# Side-chain replacements in a minibinder against a serine/threonine kinase

The target is a non-specific serine/threonine protein kinase from a bilaterian animal, and the sequence used may represent only part of the protein.

Target sequence: MLELIEVNGTPGSQLSTPRSGKSPSPSPTSPGSLRKQRSSQHSGSSTSLASTKVCSSMDENDGPGEEVLEEGFQVPASIAERYKVGRTIGDGNFAIVKECIERSTGREYALKIIKKSKCRGKEHMIQNEVSILRRVKHPNIVLLIEEMDMPTELYLVMELVKGGDLFDAITSTNKYTERDASGMLYNLASAIKYLHSLNIVHRDIKPENLLVYEHQDGSKSLKLGDFGLATIVDGPLYTVCGTPTYVAPEIIAETGYGLKVDIWAAGVITYILLCGFPPFRGSGEDQEVLFDQILMGQVDFPSPYWDNVSDSAKELITMMLQVDVDQRFSALQVLEHPWVN

The site has two parts. One is a surface of helices and loops, running from a largely nonpolar patch around the target's Phe167 and Ile272 to its loop from Phe277 to Glu285. The other is the target's N-terminal segment, which pairs with an edge strand of the binder, a 92-residue miniprotein.

Starting binder: MSLKEYLKELYEELKEKFDDVSLEEKEKSLDLYLKTKDGREFLFRYYFSEFPPVIYIYNLDDPDKGYNIYKDVDGNLVQLDYDGNKVKLRLN

Folding the sequences together gives this model.
């Protein structure tokens, strides 16, 4: 336990001792600042798939939500007669997600309940998310089954993915191989390629928004969710949004951005899958340190954490994390790379 | 062991060695406060929703100095200062 922390006169302890390692990593020396708030994600299964998260882990102070629905909340009778509503499996600033069973078929779904009173001033974002969800159908994207618009809530019946999110999967296991990581990147890049073929940018690709689907043969794949920040690209975008750890430099620079911000986020995720820490690191409270590192875009692969990772993986990550957008890989180039292919 | 569990076990060890140690679970984080015998103050903060999981170590006497603790893929702890150097934190 105290391998990293030495107390005078009492080195080490009976606490769990992780294996030690040294890894010099360059970081800016900028002062720390307040940690940026996240949407109301907690421990356990993530609601990021179903959350109508506002554009904000970089600039948003909607605050951590209190419970979206009051205790004792009941769904409308018209919904309850079609769906047996079960336990809560996630929550967010504007929404709560519950399991449900369609009574006529016995099929399980996720029911996302969006409280309209909490979306005041942001109705365009909700309509945009739903309009995009109607358009997308891909094995690596969580499917919208139907929507039910009620006076005080919006109900979205969505594909249920029981494996939790990639956040949970990584925190619950200590051993991800390069084969595991490449398979996950294959799923993610396939979803991104599909979205980009429709000129849709997701803008919030992160582990909380990647659900783990288990197939009947025991194999696993990823499904991308949470389209609350997604939009059609019709020229350069300038809105600063996303989650700081995963945000591309052109978003921070406000020079105009497009589809390839999603590739950058996928590159960050791939880096984390292979070593457990992000390529760009701040002090938590001060985003300036983190943003300066992202803008510089210098990716290193520190020893000993990267010593047993192939050069092929490092090359691909380098090409996904190019500051120059014209040099950054497309989703197709990621899928064609030997490490993925 | 999770970083949350690591922070709780660190609290149990530090409270046996220092007089000014507290652990507080807040809405978004688990916070360990420590004042060392030589008067330095530290805040160890684990945010429940941050990915990858991380413990931030704030030096309350010098905001330009601090550390981040991560876990690598083998479960080993990685502690980096803000310059990216691997360091041990020494307490009196």
């Amino acid at each position: 336990m105290l391998e990293l922390i030495e107390v005078n006169g009492t080195p080490g302890s009976q606490l769990s001792t992780p294996r030690s390692g040294k890894s010099p990593s360059p970081s800016p020396t900028s002062p720390g600042s307040l940690r940026k708030q996240r949407s109301s994600q907690h421990s356990g299964s993530s609601t990021s798939l179903a959350s109508t998260k506002v554009c904000s882990s970089m600039d948003e102070n909607d605050g951590p939500g209190e419970e979206v629905l009051e205790e004792g909340f009941q769904v409308p009778a018209s919904i309850a007669e079609r769906y047996k509503v079960g336990r809560t499996i996630g929550d967010g600033n504007f929404a709560i997600v519950k399991e449900c069973i369609e009574r006529s078929t016995g099929r399980e779904y996720a029911l996302k309940i969006i409280k309209k009173s909490k979306c005041r001033g942001k109705e365009h974002m909700i309509q945009n998310e739903v309009s995009i969800l109607r358009r997308v159908k891909h094995p690596n994207i969580v499917l919208l089954i139907e929507e039910m618009d009620m006076p005080t809530e919006l109900y979205l019946v969505m594909e249920l993915v029981k494996g939790g999110d990639l956040f949970d999967a990584i925190t619950s296991t200590n051993k991800y191989t390069e084969r595991d990581a490449s398979g996950m990147l294959y799923n993610l890049a396939s979803a991104i390629k599909y979205l980009h073929s429709l000129n849709i940018v997701h803008r919030d690709i992160k582990p909380e928004n990647l659900l783990v689907y288990e197939h009947q043969d025991g194999s696993k794949s990823l499904k991308l969710g949470d389209f609350g920040l997604a939009t059609i690209v019709d020229g350069p975008l300038y809105t600063v949004c996303g989650t700081p750890t995963y945000v591309a430099p052109e978003i921070i620079a406000e020079t105009g951005y497009g589809l390839k911000v999603d590739i950058w986020a996928a590159g960050v995720i791939t880096y984390i899958l292979l070593c457990g820490f992000p390529p760009f690191r701040g002090s938590g409270e001060d985003q300036e340190v983190l943003f300066d590192q992202i803008l510089m875009g210098q990716v290193d692969f520190p020893s000993p954490y990267w010593d047993n990772v192939s050069d092929s993986a490092k090359e691909l990550i380098t090409m996904m994390l190019q500051v120059d957008v014209d040099q950054r890989f497309s989703a197709l180039q990621v899928l064609e790379h030997p490490w993925v292919n | 062991m999770s970083l949350k569990e690591y922070l709780k076990e660190l609290y149990e060890e530090l409270k046996e060695k220092f007089d000014d140690v507290s652990l507080e679970e807040k809405e978004k984080s688990l916070d360990l406060y420590l004042k060392t015998k030589d008067g330095r103050e530290f805040l160890f903060r684990y945010y429940f929703s941050e990915f990858p999981p991380v413990i931030y170590i704030y030096n309350l006497d010098d905001p330009d100095k601090g550390y981040n603790i991560y876990k690598d893929v083998d479960g080993n702890l990685v502690q980096l200062d803000y310059d990216g150097n691997k360091v041990k934190l020494r307490l009196n």

All structures and effects on binding described here are computed, and none has been measured. Each design is made from the running best and compared with it, and replacements always refer to the binder.

Design 1. Phe51Met is predicted to be beneficial. In the starting binder this loop phenylalanine rests against the target's Phe167, Ile170, Thr171 and Pro207. Methionine keeps Phe167, reaches Glu208 and forms a hydrogen bond from its backbone to the target's Tyr246. The binder shifts, bringing its Pro52 onto Phe167 at the cost of some nearby packing and the salt bridge from its Asp74 to the target's Lys175. A flexible nonpolar chain may let the loop settle where a rigid ring cannot. Met51 is carried forward.

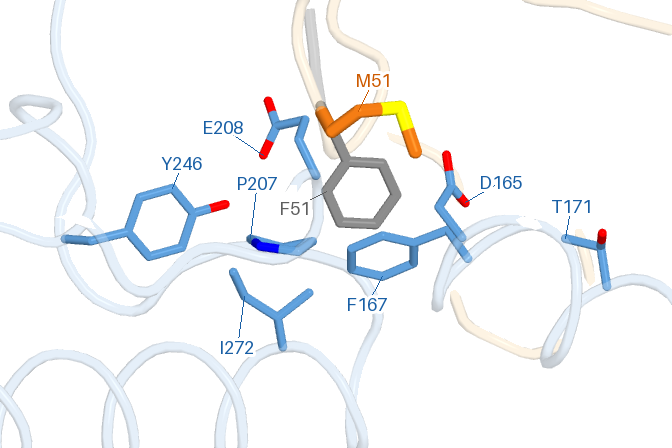
Phe51Met near the target's Phe167, Pro207, Glu208 and Tyr246, with the old side chain in gray, the new one in orange and target residues in blue. These views use one predicted model apiece and draw its polar contacts as dashes; the text goes by what most predictions agree on, which may be fewer bonds.

Design 2. Glu12Lys is predicted to be neutral. Neither side chain at this position in the binder's helix makes lasting contact with the target. Although the pose moves, the reversed charge seems to have no partner to attract or repel. Glu12 stays.

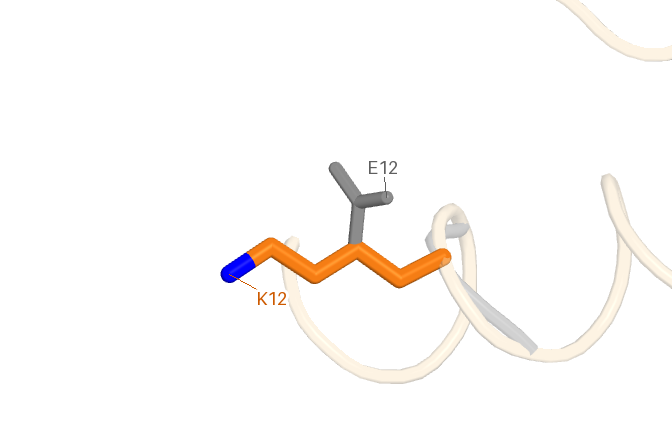
Glu12Lys, with the old binder laid onto the new pose and no target residue near enough to draw.

Design 3. Tyr6Ile scores far below the running best. The helix tyrosine lies against the target's Met1 and hydrogen-bonds to its backbone, whereas the isoleucine variant cannot be placed reliably on the target. Isoleucine lacks both the ring and the hydroxyl, and its branching near the backbone is less suited to a helix. Any of these differences could matter, and Tyr6 is retained.

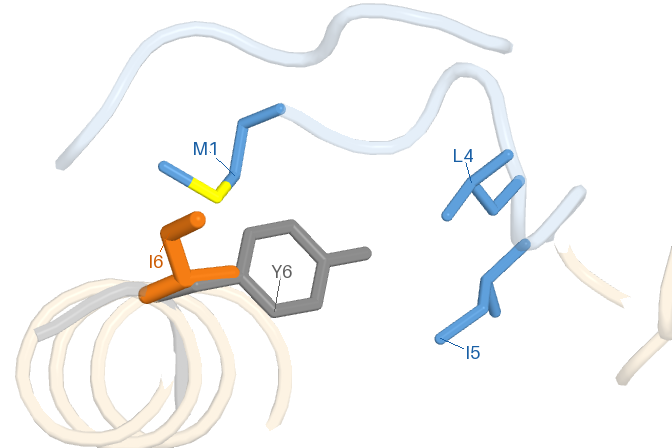
Tyr6Ile laid onto the earlier pose, beside the target's Met1, Leu4 and Ile5.

Design 4. Glu27Leu + Gln79Lys is predicted to be strongly deleterious. The binder's Glu27, in a loop, only grazes the target's Asn61 and Gly63. Its Gln79, on a strand, packs against the target's Leu4 and hydrogen-bonds to that residue's backbone. The variant has no dependable binding mode. Lysine may be a poor substitute for the neutral amide, but the effects of the two replacements cannot be separated, and neither is kept.

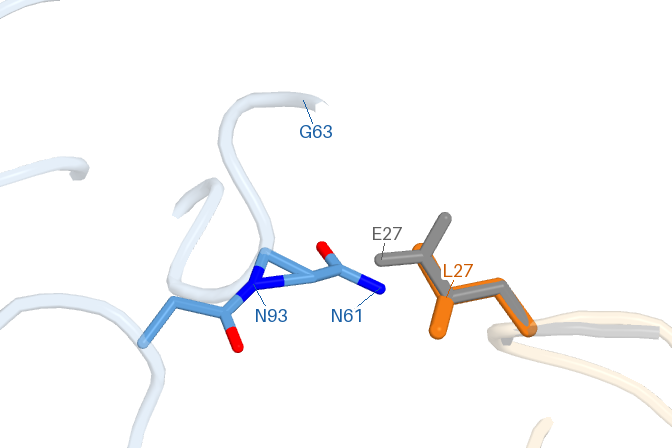
Glu27Leu from design 4 laid onto the earlier pose, near the target's Asn61, Gly63 and Asn93.

Design 5. Glu16Lys + Glu27Leu falls far below the running best in score. Glu16, in the binder's helix, has no persistent target partner and Glu27 is peripheral, so their contacts do not explain why the model finds no convincing complex. Leu27 is common to this design and the last, which casts suspicion on a greasy side chain in this loop, though it is never tested alone. Both glutamates remain.

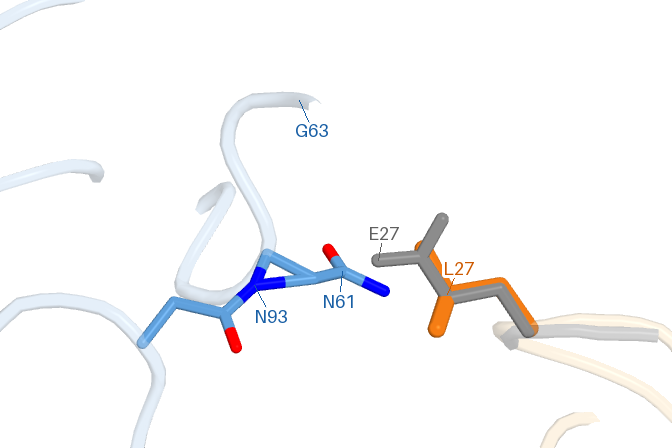
Glu27Leu from design 5 laid onto the earlier pose, with the target's Asn61, Gly63 and Asn93.

Design 6. For Asn68Glu the prediction is strongly deleterious. From its strand, the binder's asparagine hydrogen-bonds to the backbone of the target's Gly282. With glutamate, the binder's position becomes uncertain. An amide can donate a hydrogen bond, whereas a longer, charged carboxylate can only accept one, which probably suits this stretch of backbone poorly. Asn68 is kept.

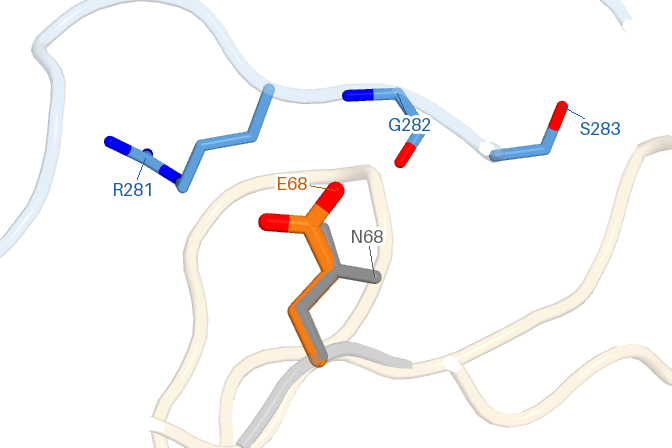
Asn68Glu laid onto the earlier pose, next to the target's Arg281, Gly282 and Ser283.

Design 7. Glu9Tyr + Lys17His scores well below the running best, a large loss. Both positions lie in the binder's helix, with Glu9 against the target's Met1 and Lys17 against its Val7. No reliable pose emerges for the variant. Histidine may fail to supply the long aliphatic stem that lysine offers to valine, but the tyrosine could also be responsible. The pair is dropped.

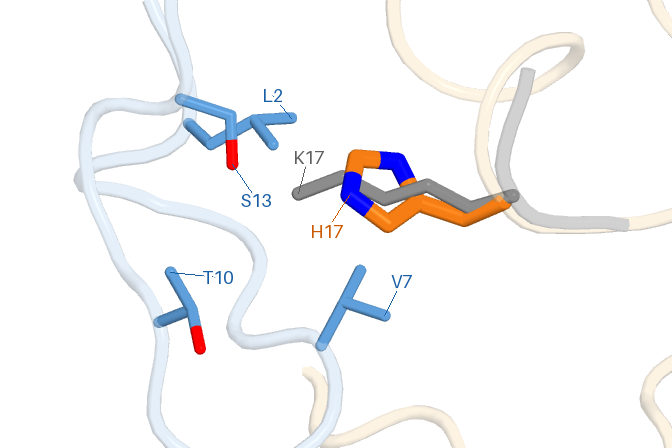
Lys17His laid onto the earlier pose, among the target's Leu2, Val7, Thr10 and Ser13.

Design 8. Glu9Asp + Lys28Pro is predicted to be highly deleterious. The first replacement shortens the side chain touching the target's Met1, and the second removes a loop lysine that brushes its Asp59 and Asn61. The resulting complex is too uncertain to interpret. Aspartate favors helices less than glutamate does, and proline restricts a loop's backbone, so either could disturb the binder's shape. Neither is adopted.

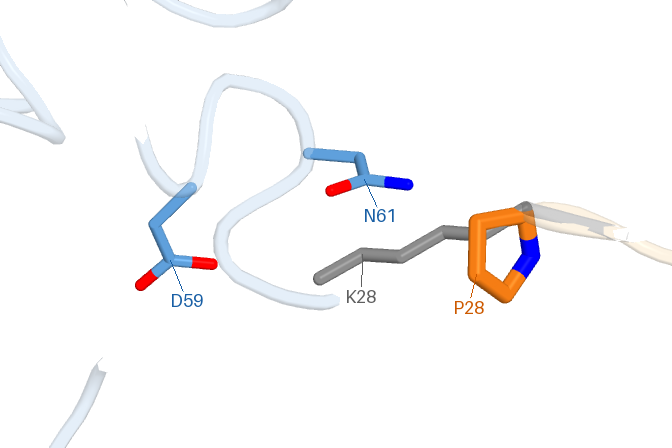
Lys28Pro laid onto the earlier pose, near the target's Asp59 and Asn61.

Design 9. Lys28Asn + Asp72Asn scores far above the running best. Asn28 gives up the lysine's faint contacts. On the binder's sheet, Asp72 skims the target's Cys275, Gly276 and Tyr305, and Asn72 stays lightly in touch with the first two. As the pose shifts, the binder's Met51 gains packing against the target's Asp165 and Pro207, while its Tyr6 and Tyr58 lose their hydrogen bonds to the target's backbone. A neutral amide may sit more comfortably than a charge beside this uncharged patch, although neither replacement can be credited alone. Both are carried forward.

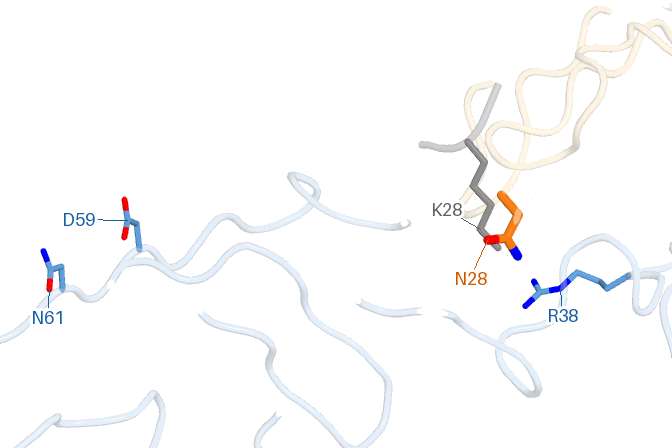
Lys28Asn with the target's Arg38, Asp59 and Asn61.

Design 10. Tyr70Phe is predicted to be strongly deleterious. The binder's tyrosine projects from a strand onto the target's Phe277 and Pro278. Phenylalanine preserves the ring, yet the model can no longer place the binder with confidence. The hydroxyl therefore seems to matter, though the packing contacts do not show why. Tyr70 stays.

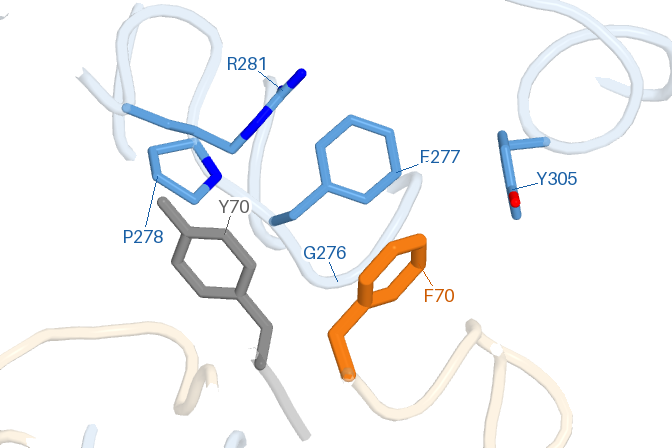
Tyr70Phe beside the target's Gly276, Phe277, Pro278, Arg281 and Tyr305.

Design 11. Glu9Phe + Ser22Thr scores above the running best. By this stage the binder's Glu9 has no steady hold on the target, and phenylalanine gains none. The same is true of serine and threonine at position 22. The pose changes, but direct contacts do not explain the gain. Threonine's preference for strands may help to steady the fold. The result also shows that a ring at position 9 can be tolerated, at least in this background. Both replacements join the running best.

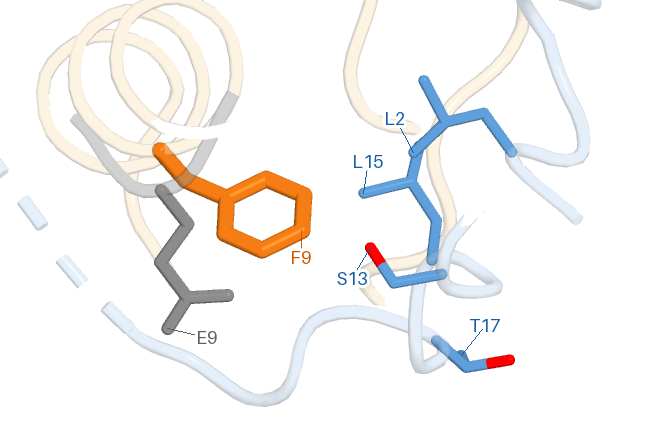
Glu9Phe near the target's Leu2, Ser13, Leu15 and Thr17.

Design 12. With Leu23Ala, the design scores below the running best. This strand position makes no sustained target contact before or after the replacement, and the pose shifts. Any cost is presumably indirect, perhaps through looser packing within the binder. Leu23 is retained.

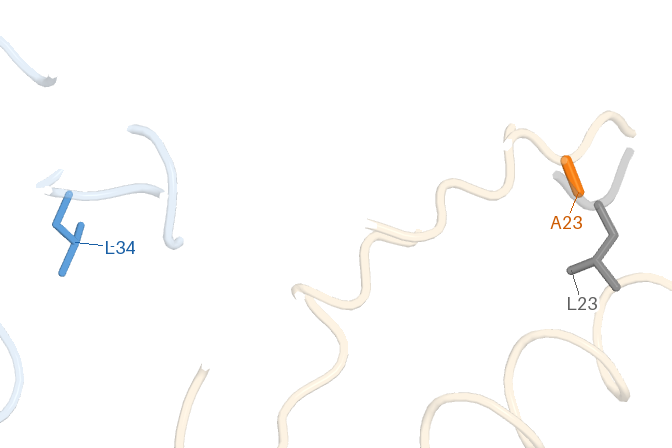
The binder's Leu23Ala shown with the target's Leu34.

Design 13. Leu34Ala + Leu43Gly is predicted to be beneficial. Both positions lie in the binder's sheet and have no regular contact with the target, in either their old or new form. The pose adjusts, and the contacts offer no explanation for the improvement. Removing bulk might let the sheet fit the target differently, though it could also weaken the fold of a real protein. The pair is carried forward.

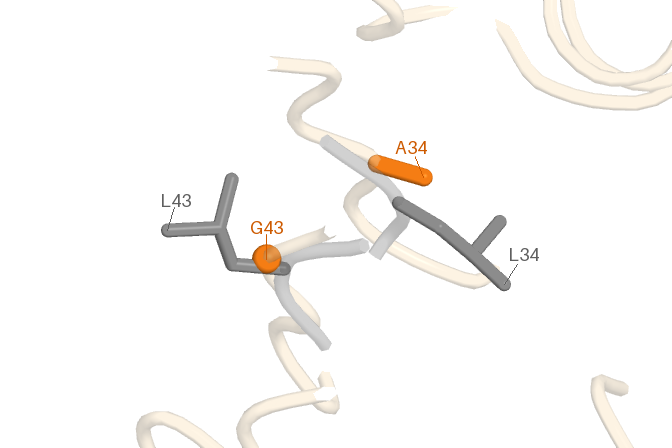
Leu34Ala + Leu43Gly, with no target residue close enough to be drawn.

Design 14. Pro53Asn scores far below the running best. The binder's loop proline packs on the target's Phe167. Asparagine instead hydrogen-bonds to the backbone of the target's Ile170 and Gly276 and touches Thr171. In the shifted pose the binder's Glu50 engages the target's Glu208, Thr243 and Tyr246, while Met51 loses its packing on Asp165, Phe167 and Pro207. Proline probably holds the loop in the shape that seats the methionine, and the new polar contacts appear not to compensate. Pro53 remains.

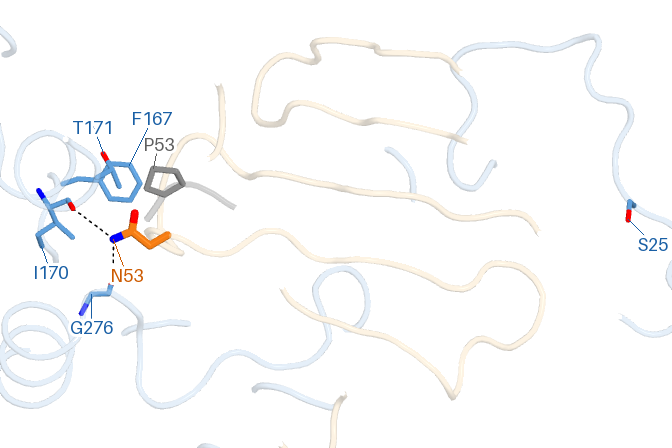
Pro53Asn among the target's Phe167, Ile170, Thr171 and Gly276.

Design 15. Ser49Ala + Asn72Ile is predicted to be markedly deleterious, a large drop. The binder's Ser49, in a loop, makes only glancing contact with the target's Glu208, as Asn72 does with Cys275 and Gly276. Both polar side chains become nonpolar, and no trustworthy pose is found. Such light contacts hardly account for the loss, which could arise from altered local geometry at either position. Neither replacement is kept.

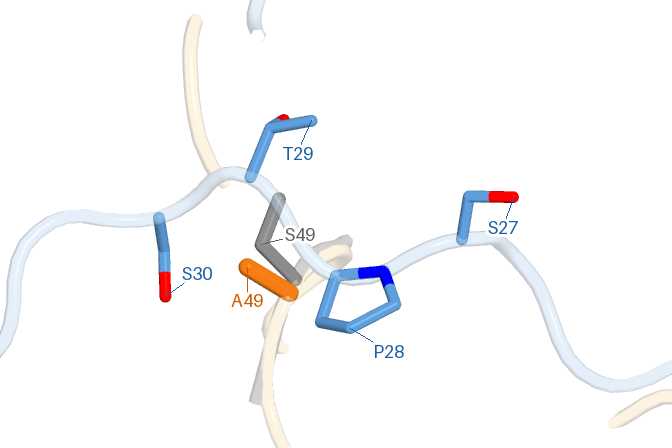
Ser49Ala laid onto the earlier pose, near the target's Ser27, Pro28, Thr29 and Ser30.

The best overall is design 13, which scores far above the starting binder and has a confidently modelled interface. It carries Glu9Phe + Ser22Thr + Lys28Asn + Leu34Ala + Leu43Gly + Phe51Met + Asp72Asn.

Final binder: MSLKEYLKFLYEELKEKFDDVTLEEKENSLDLYAKTKDGREFGFRYYFSEMPPVIYIYNLDDPDKGYNIYKNVDGNLVQLDYDGNKVKLRLN

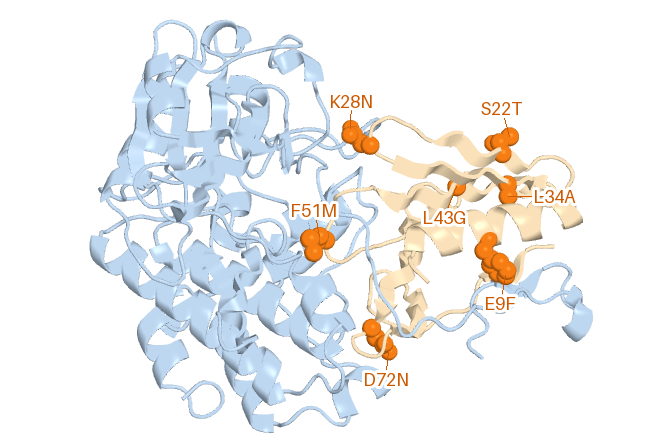
The whole final complex, with the target in pale blue, the binder in pale orange and side chains that differ from the start as orange spheres.

The predictions favor a binder that meets the patch around the target's Phe167 with a flexible nonpolar side chain on a firm loop. Methionine at binder position 51 lies against the target's Asp165, Phe167, Pro207 and Glu208, supported by the binder's Pro52 and Pro53. Along the target's loop, the favored groups are tyrosine at binder position 70, over Phe277 and Pro278, and a neutral amide at 68, facing the backbone of Gly282. In the final model the binder's Tyr56, Tyr58 and Tyr82 also cover this loop, and its Arg45 pairs with the target's Glu285, though none of these is tested by replacement.

The target's N-terminal segment is modelled as pairing backbone to backbone with the binder's Leu89 and Leu91. Its Leu4, Ile5 and Val7 are covered by nonpolar groups, including the stems of the binder's Gln79 and Lys17, and its Glu6 is matched by the binder's Lys88 and Arg90.

In the binder, the predictions argue against isoleucine at 6, alanine at 23, asparagine at 53, glutamate at 68 and phenylalanine at 70. Less certainly, because they are tried only in pairs, they favor asparagine at 28 and 72 and disfavor leucine at 27. Positions away from the interface also affect the outcome, so a lack of target contact does not make a replacement harmless.